Scientist: The target is an ASPIC/UnbV domain-containing protein from Pseudomonadota: MSGSGGSYLGPDSPSDSCATLRFDTQLASPKAQVIAGLQVGDILDIAFGQGGNQVVVALWNGAEAGGIVDPHLNQLRNCMNQNEQFQARVLNISGGQVRVRVYHV

The starting design is a 70-residue minibinder: SLYREYRRTFQRIADFLKRHRPHLREDIYFLQFAIAFLDYAKANGDGDPENLRREFAFIMSTLGEILAAQ

Where do they meet?

Colleague: The binder's second and third helices lie across target loops at A28 to K31 and V69 to P71, strand residues including V55 and E64, and a helix carrying L73, N74 and R77. All structures and binding effects here are computed, not measured.

Scientist: Binder I59, in the third helix, rests against target V69. What does I59L do?

Colleague: Predicted affinity falls sharply. Leucine still meets V69, but binder Y40, N51 and R54 lose their packing against target G49, S29 and Q97, respectively. Moving the side chain's branch point may disturb the wider fit.

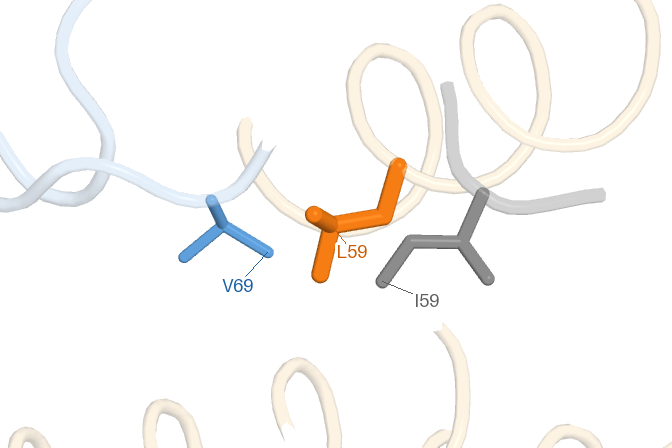
I59L beside target V69, with the old side chain gray, the new one orange and target residues blue. Each close-up shows one of several predicted models, with close polar atoms joined by dashes; some don't hold up in repeat predictions, and the text doesn't count them.

Scientist: Binder Y29, in the second helix, only grazes target N74. What about Y29D?

Colleague: This mutant is predicted to bind far more weakly, and it has no reliable placement on the target. Tyrosine's marginal contact doesn't explain so large a loss.

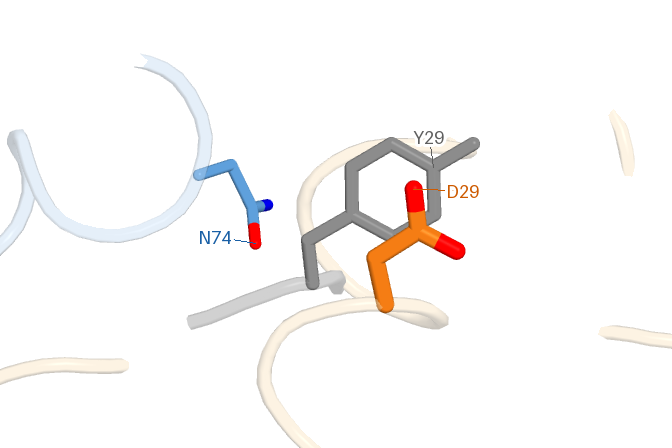
Y29D beside target N74.

Scientist: Binder E55, in the third helix, touches target A28 and hydrogen-bonds to the side chain and backbone of S29. How does E55K fare?

Colleague: The predicted effect is strongly negative, with no convincing complex. Lysine cannot accept hydrogen bonds as glutamate does, and its positive charge may be unwelcome near target K31.

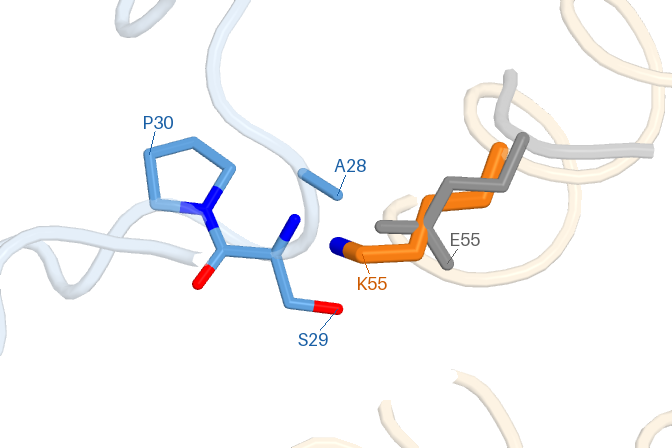
E55K laid onto the starting design's pose, with target A28, S29 and P30.

Scientist: Binder D46, in a loop, forms a salt bridge with target K31. What happens with D46G?

Colleague: Predicted affinity falls a long way. Glycine makes no lasting contact, and the binder shifts: its F58 gains target A28 and V69, while its F30 leaves target D70 and P71. Losing the charge pair and loosening the loop could both contribute.

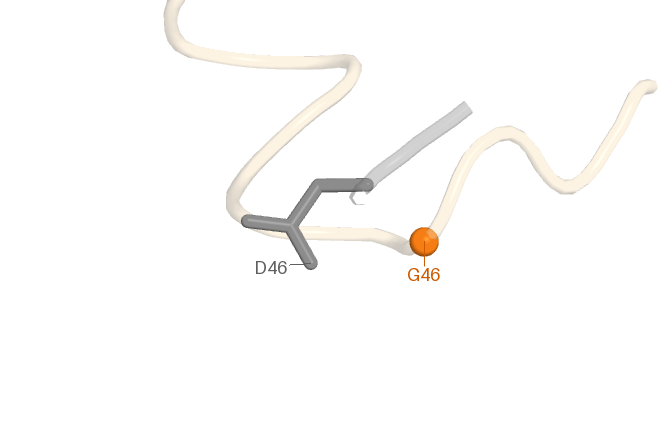
D46G, with the old binder laid onto the new pose.

Scientist: Binder F30, in the second helix, lies against target V69, D70 and P71. And F30V?

Colleague: It is predicted to bind much more weakly, and no dependable pose emerges. Valine is probably too short to cover that loop as a ring does, and it is less suited to a helix.

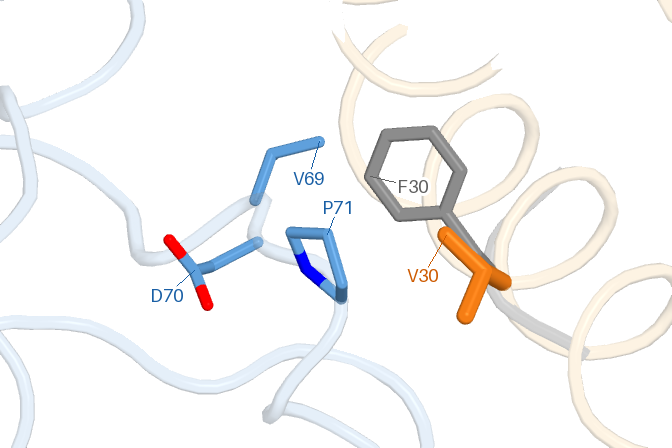
F30V laid onto the starting design's pose, with target V69, D70 and P71.

Scientist: Back at binder E55, beside target A28 and S29, what does E55D do?

Colleague: Predicted affinity rises greatly, and this mutant replaces the starting design as the current lead. Aspartate keeps the hydrogen bonds to S29 and now packs against it as well as A28. Elsewhere, binder A36 meets target Q54. The same charge on a shorter side chain may let the surfaces settle closer.

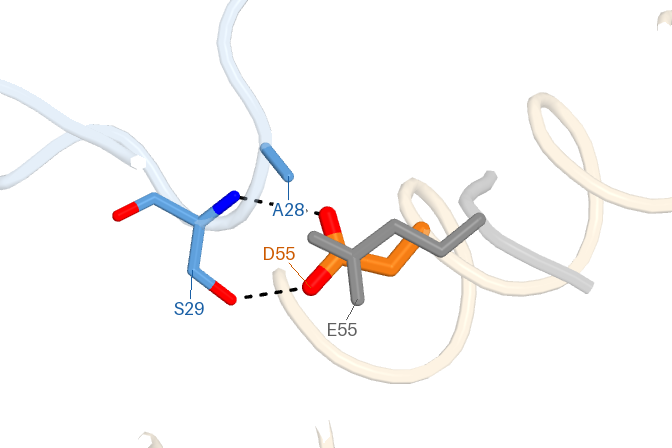
E55D with target A28 and S29.

Scientist: Binder F33, in the second helix, leans on target L73, N74 and R77. What comes of adding F33N?

Colleague: The mutant is predicted to bind more tightly, so E55D/F33N becomes the current lead. Asparagine still touches L73 and makes hydrogen bonds to N74 and R77. An amide likely suits these polar partners better than a phenyl ring. Binder D46 also ends up near the like charge of target E64.

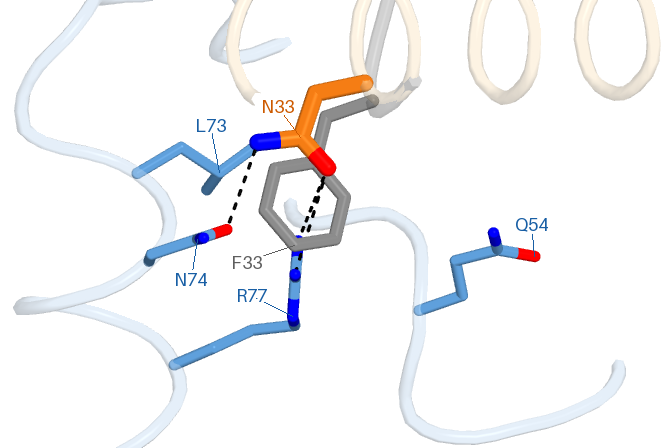
F33N with target Q54, L73, N74 and R77.

Scientist: In the current lead, Y40 in the second helix nestles among target G49, Q50, V55, V57 and E64, hydrogen-bonding to E64 and the Q50 backbone. What about Y40K?

Colleague: Predicted affinity falls steeply, and the binder's position becomes uncertain. Lysine could in principle pair with E64, but it presumably cannot replace a broad ring that packs while its hydroxyl makes hydrogen bonds.

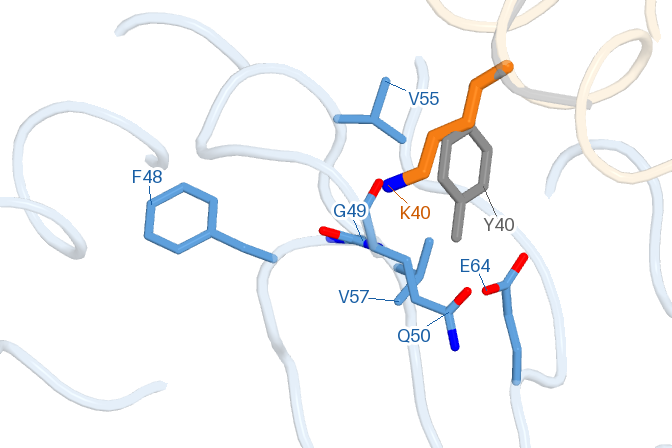
Y40K laid onto the current lead's pose, with target F48, G49, Q50, V55, V57 and E64.

Scientist: Binder D55 sits against target A28 and S29, hydrogen-bonding to the latter. How does D55S compare?

Colleague: The predicted effect is negative. Serine keeps the bond to the S29 backbone but loses the packing and the side-chain bond, perhaps because it is too small. Binder D46 also trades its salt bridge with target K31 for a hydrogen bond to S29, and binder F37 loses target V55.

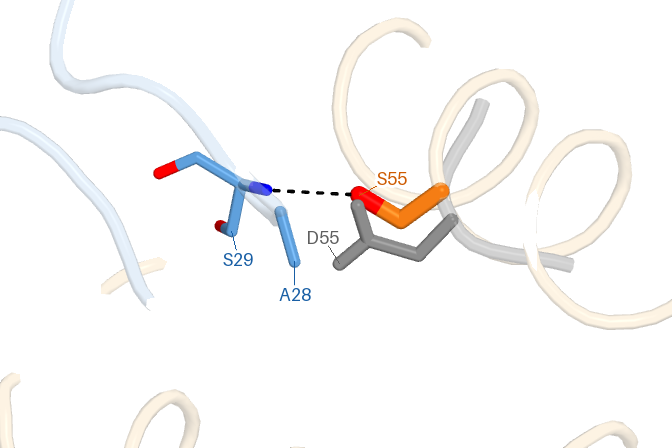
D55S with target A28 and S29.

Scientist: What if binder F30, over target V69 to P71, takes the replacement F30Y?

Colleague: Predicted affinity is about the same, so F30 stays. Tyrosine preserves the packing and adds a hydrogen bond to the V69 backbone. Taken with the valine mutant, this suggests that the ring is what matters.

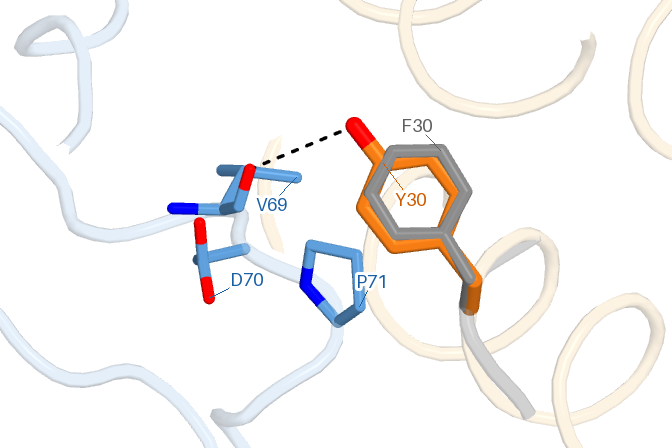
F30Y with target V69, D70 and P71.

Scientist: Binder R54, in the third helix, lies against target Q97. What does R54N change?

Colleague: The predicted effect is neutral, and the replacement isn't kept. Asparagine hardly reaches Q97, so that contact seems to contribute little.

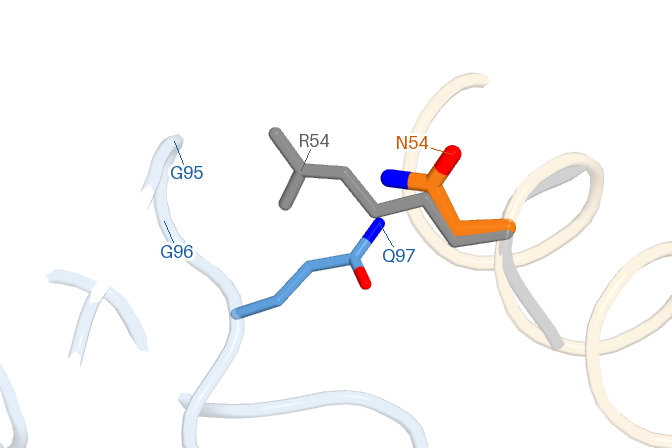
R54N with target G95, G96 and Q97.

Scientist: Binder Y29 still just brushes target N74. What does Y29D do in the current lead?

Colleague: Here it is predicted to bind about as tightly as the lead, which stays unchanged. Aspartate hydrogen-bonds to N74. The same replacement is very costly in the starting design, so E55D/F33N may provide a more tolerant interface, though the contacts don't establish why.

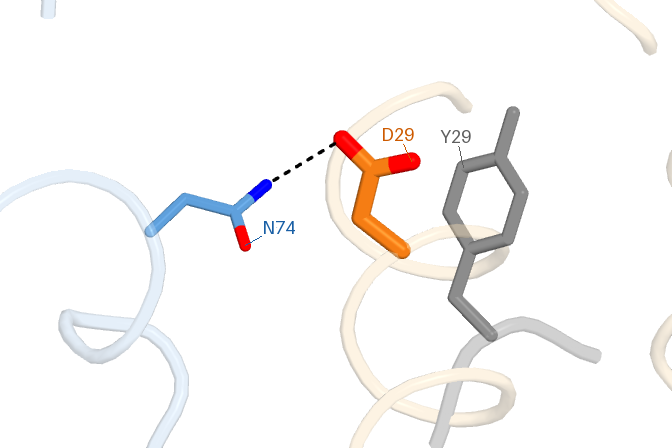
Y29D in the E55D/F33N design, beside target N74.

Scientist: Binder A36, in the second helix, touches target Q54. And A36Y?

Colleague: Predicted affinity holds level, and alanine stays. Tyrosine also rests on Q54, so there appears to be room for a ring but little reward for it.

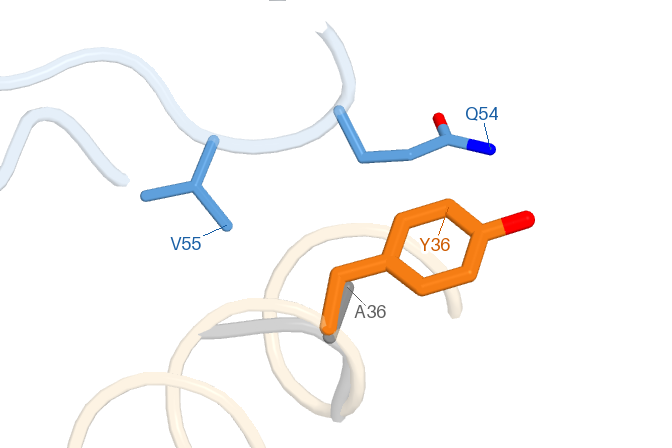
A36Y with target Q54 and V55.

Scientist: What about D55F, at the binder aspartate that hydrogen-bonds to target S29?

Colleague: There is little predicted change, and the lead keeps D55. Phenylalanine gives up the hydrogen bonds and packs against target A28 and V69, while binder D46 is no longer close to target E64. Nonpolar contact and reduced repulsion may make up for the lost bonds, so an acid is apparently not essential here.

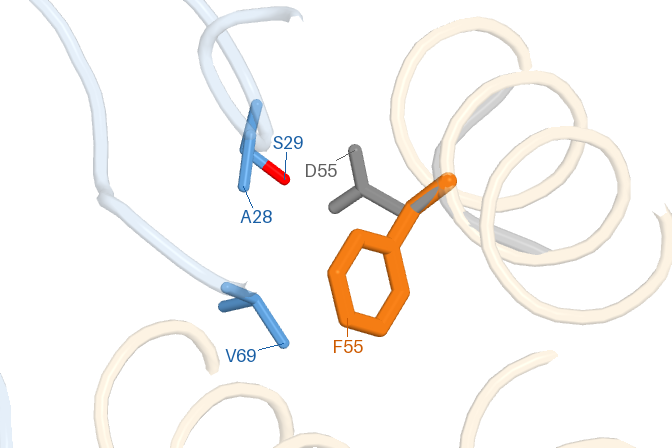
D55F with target A28, S29 and V69.

Scientist: Binder F58, in the third helix, contacts target Q26. How does F58N do?

Colleague: The mutant is predicted to bind about as well and isn't carried forward. Asparagine only skims target Q26 and Q97, which suggests that this ring is dispensable.

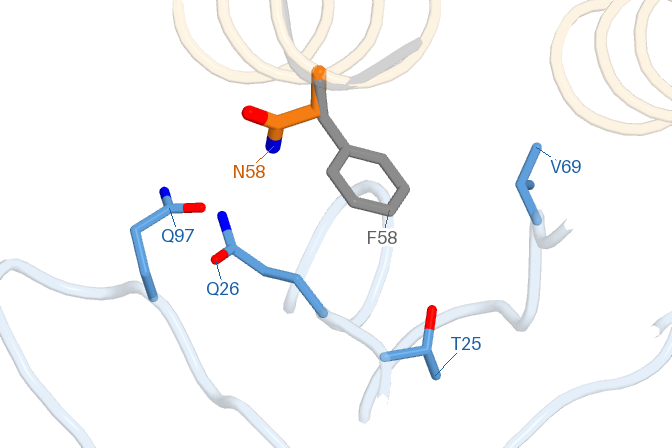
F58N with target T25, Q26, V69 and Q97.

Scientist: Binder A34, in the second helix, scarcely reaches target V69. What happens with A34Y?

Colleague: The predicted effect is strongly negative. Tyrosine packs against V69, but binder I59 loses its own contact there. Binder D46 again moves away from target E64, without rescuing the mutant. The bulky ring probably crowds a spot where the two helices converge on V69.

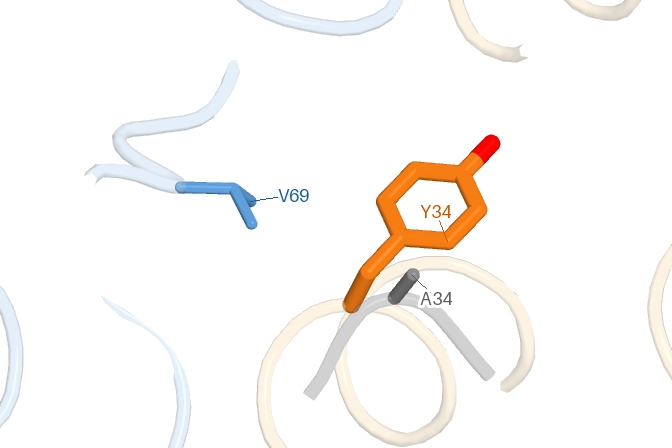
A34Y beside target V69.

Scientist: And Y29H, where the binder's tyrosine has that glancing contact with target N74?

Colleague: Predicted affinity is essentially unchanged, so Y29 stays. Like aspartate in this lead, histidine hydrogen-bonds to N74 with no clear benefit, possibly because the bond merely replaces one with water.

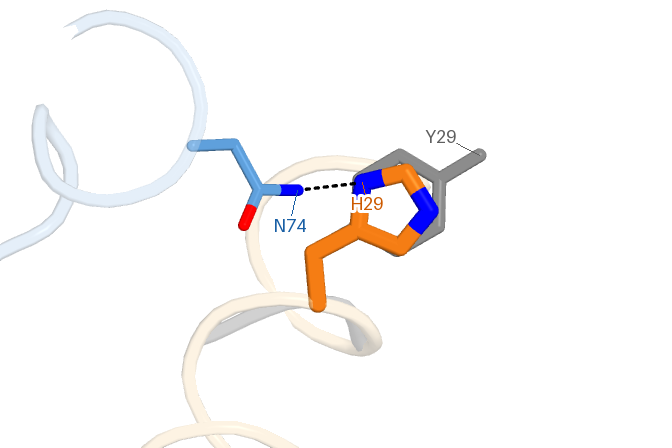
Y29H beside target N74.

Scientist: Which design comes out best overall?

Colleague: E55D/F33N, which has a confidently modelled interface and is predicted to bind far more tightly than the starting design. Its sequence is: SLYREYRRTFQRIADFLKRHRPHLREDIYFLQNAIAFLDYAKANGDGDPENLRRDFAFIMSTLGEILAAQ

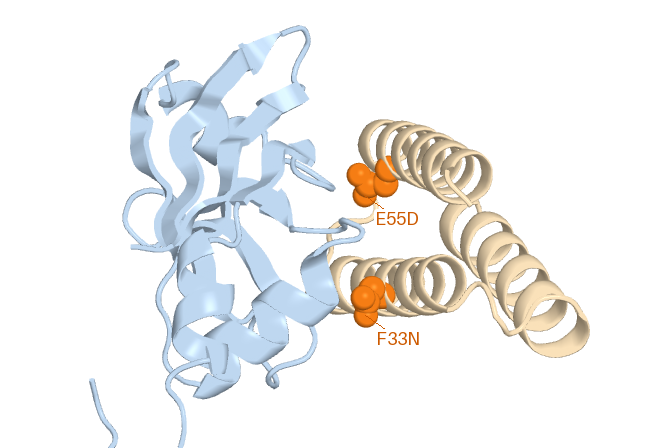
The whole final complex, with the target pale blue, the binder pale orange and binder N33 and D55 as orange spheres.

Scientist: So what does this target want from a binder?

Colleague: On the binder's second helix, the predictions favor phenylalanine or tyrosine at 30 over target V69 to P71, asparagine at 33 facing target N74 and R77, and tyrosine at 40 by target Q50 and E64. Binder F37 also packs broadly, though no mutant tests it. Further along the binder, they favor aspartate at 46 for target K31, isoleucine at 59 for target V69, and aspartate at 55 for target A28 and S29, with phenylalanine a comparable alternative there.

They disfavor valine at binder position 30, a bulky ring at 34, lysine at 40 or 55, glycine at 46, serine or the longer glutamate at 55, and even leucine at 59. Positions 29, 36, 54 and 58 tolerate the replacements made in the final design, but Y29D shows that such tolerance can depend on the rest of the binder.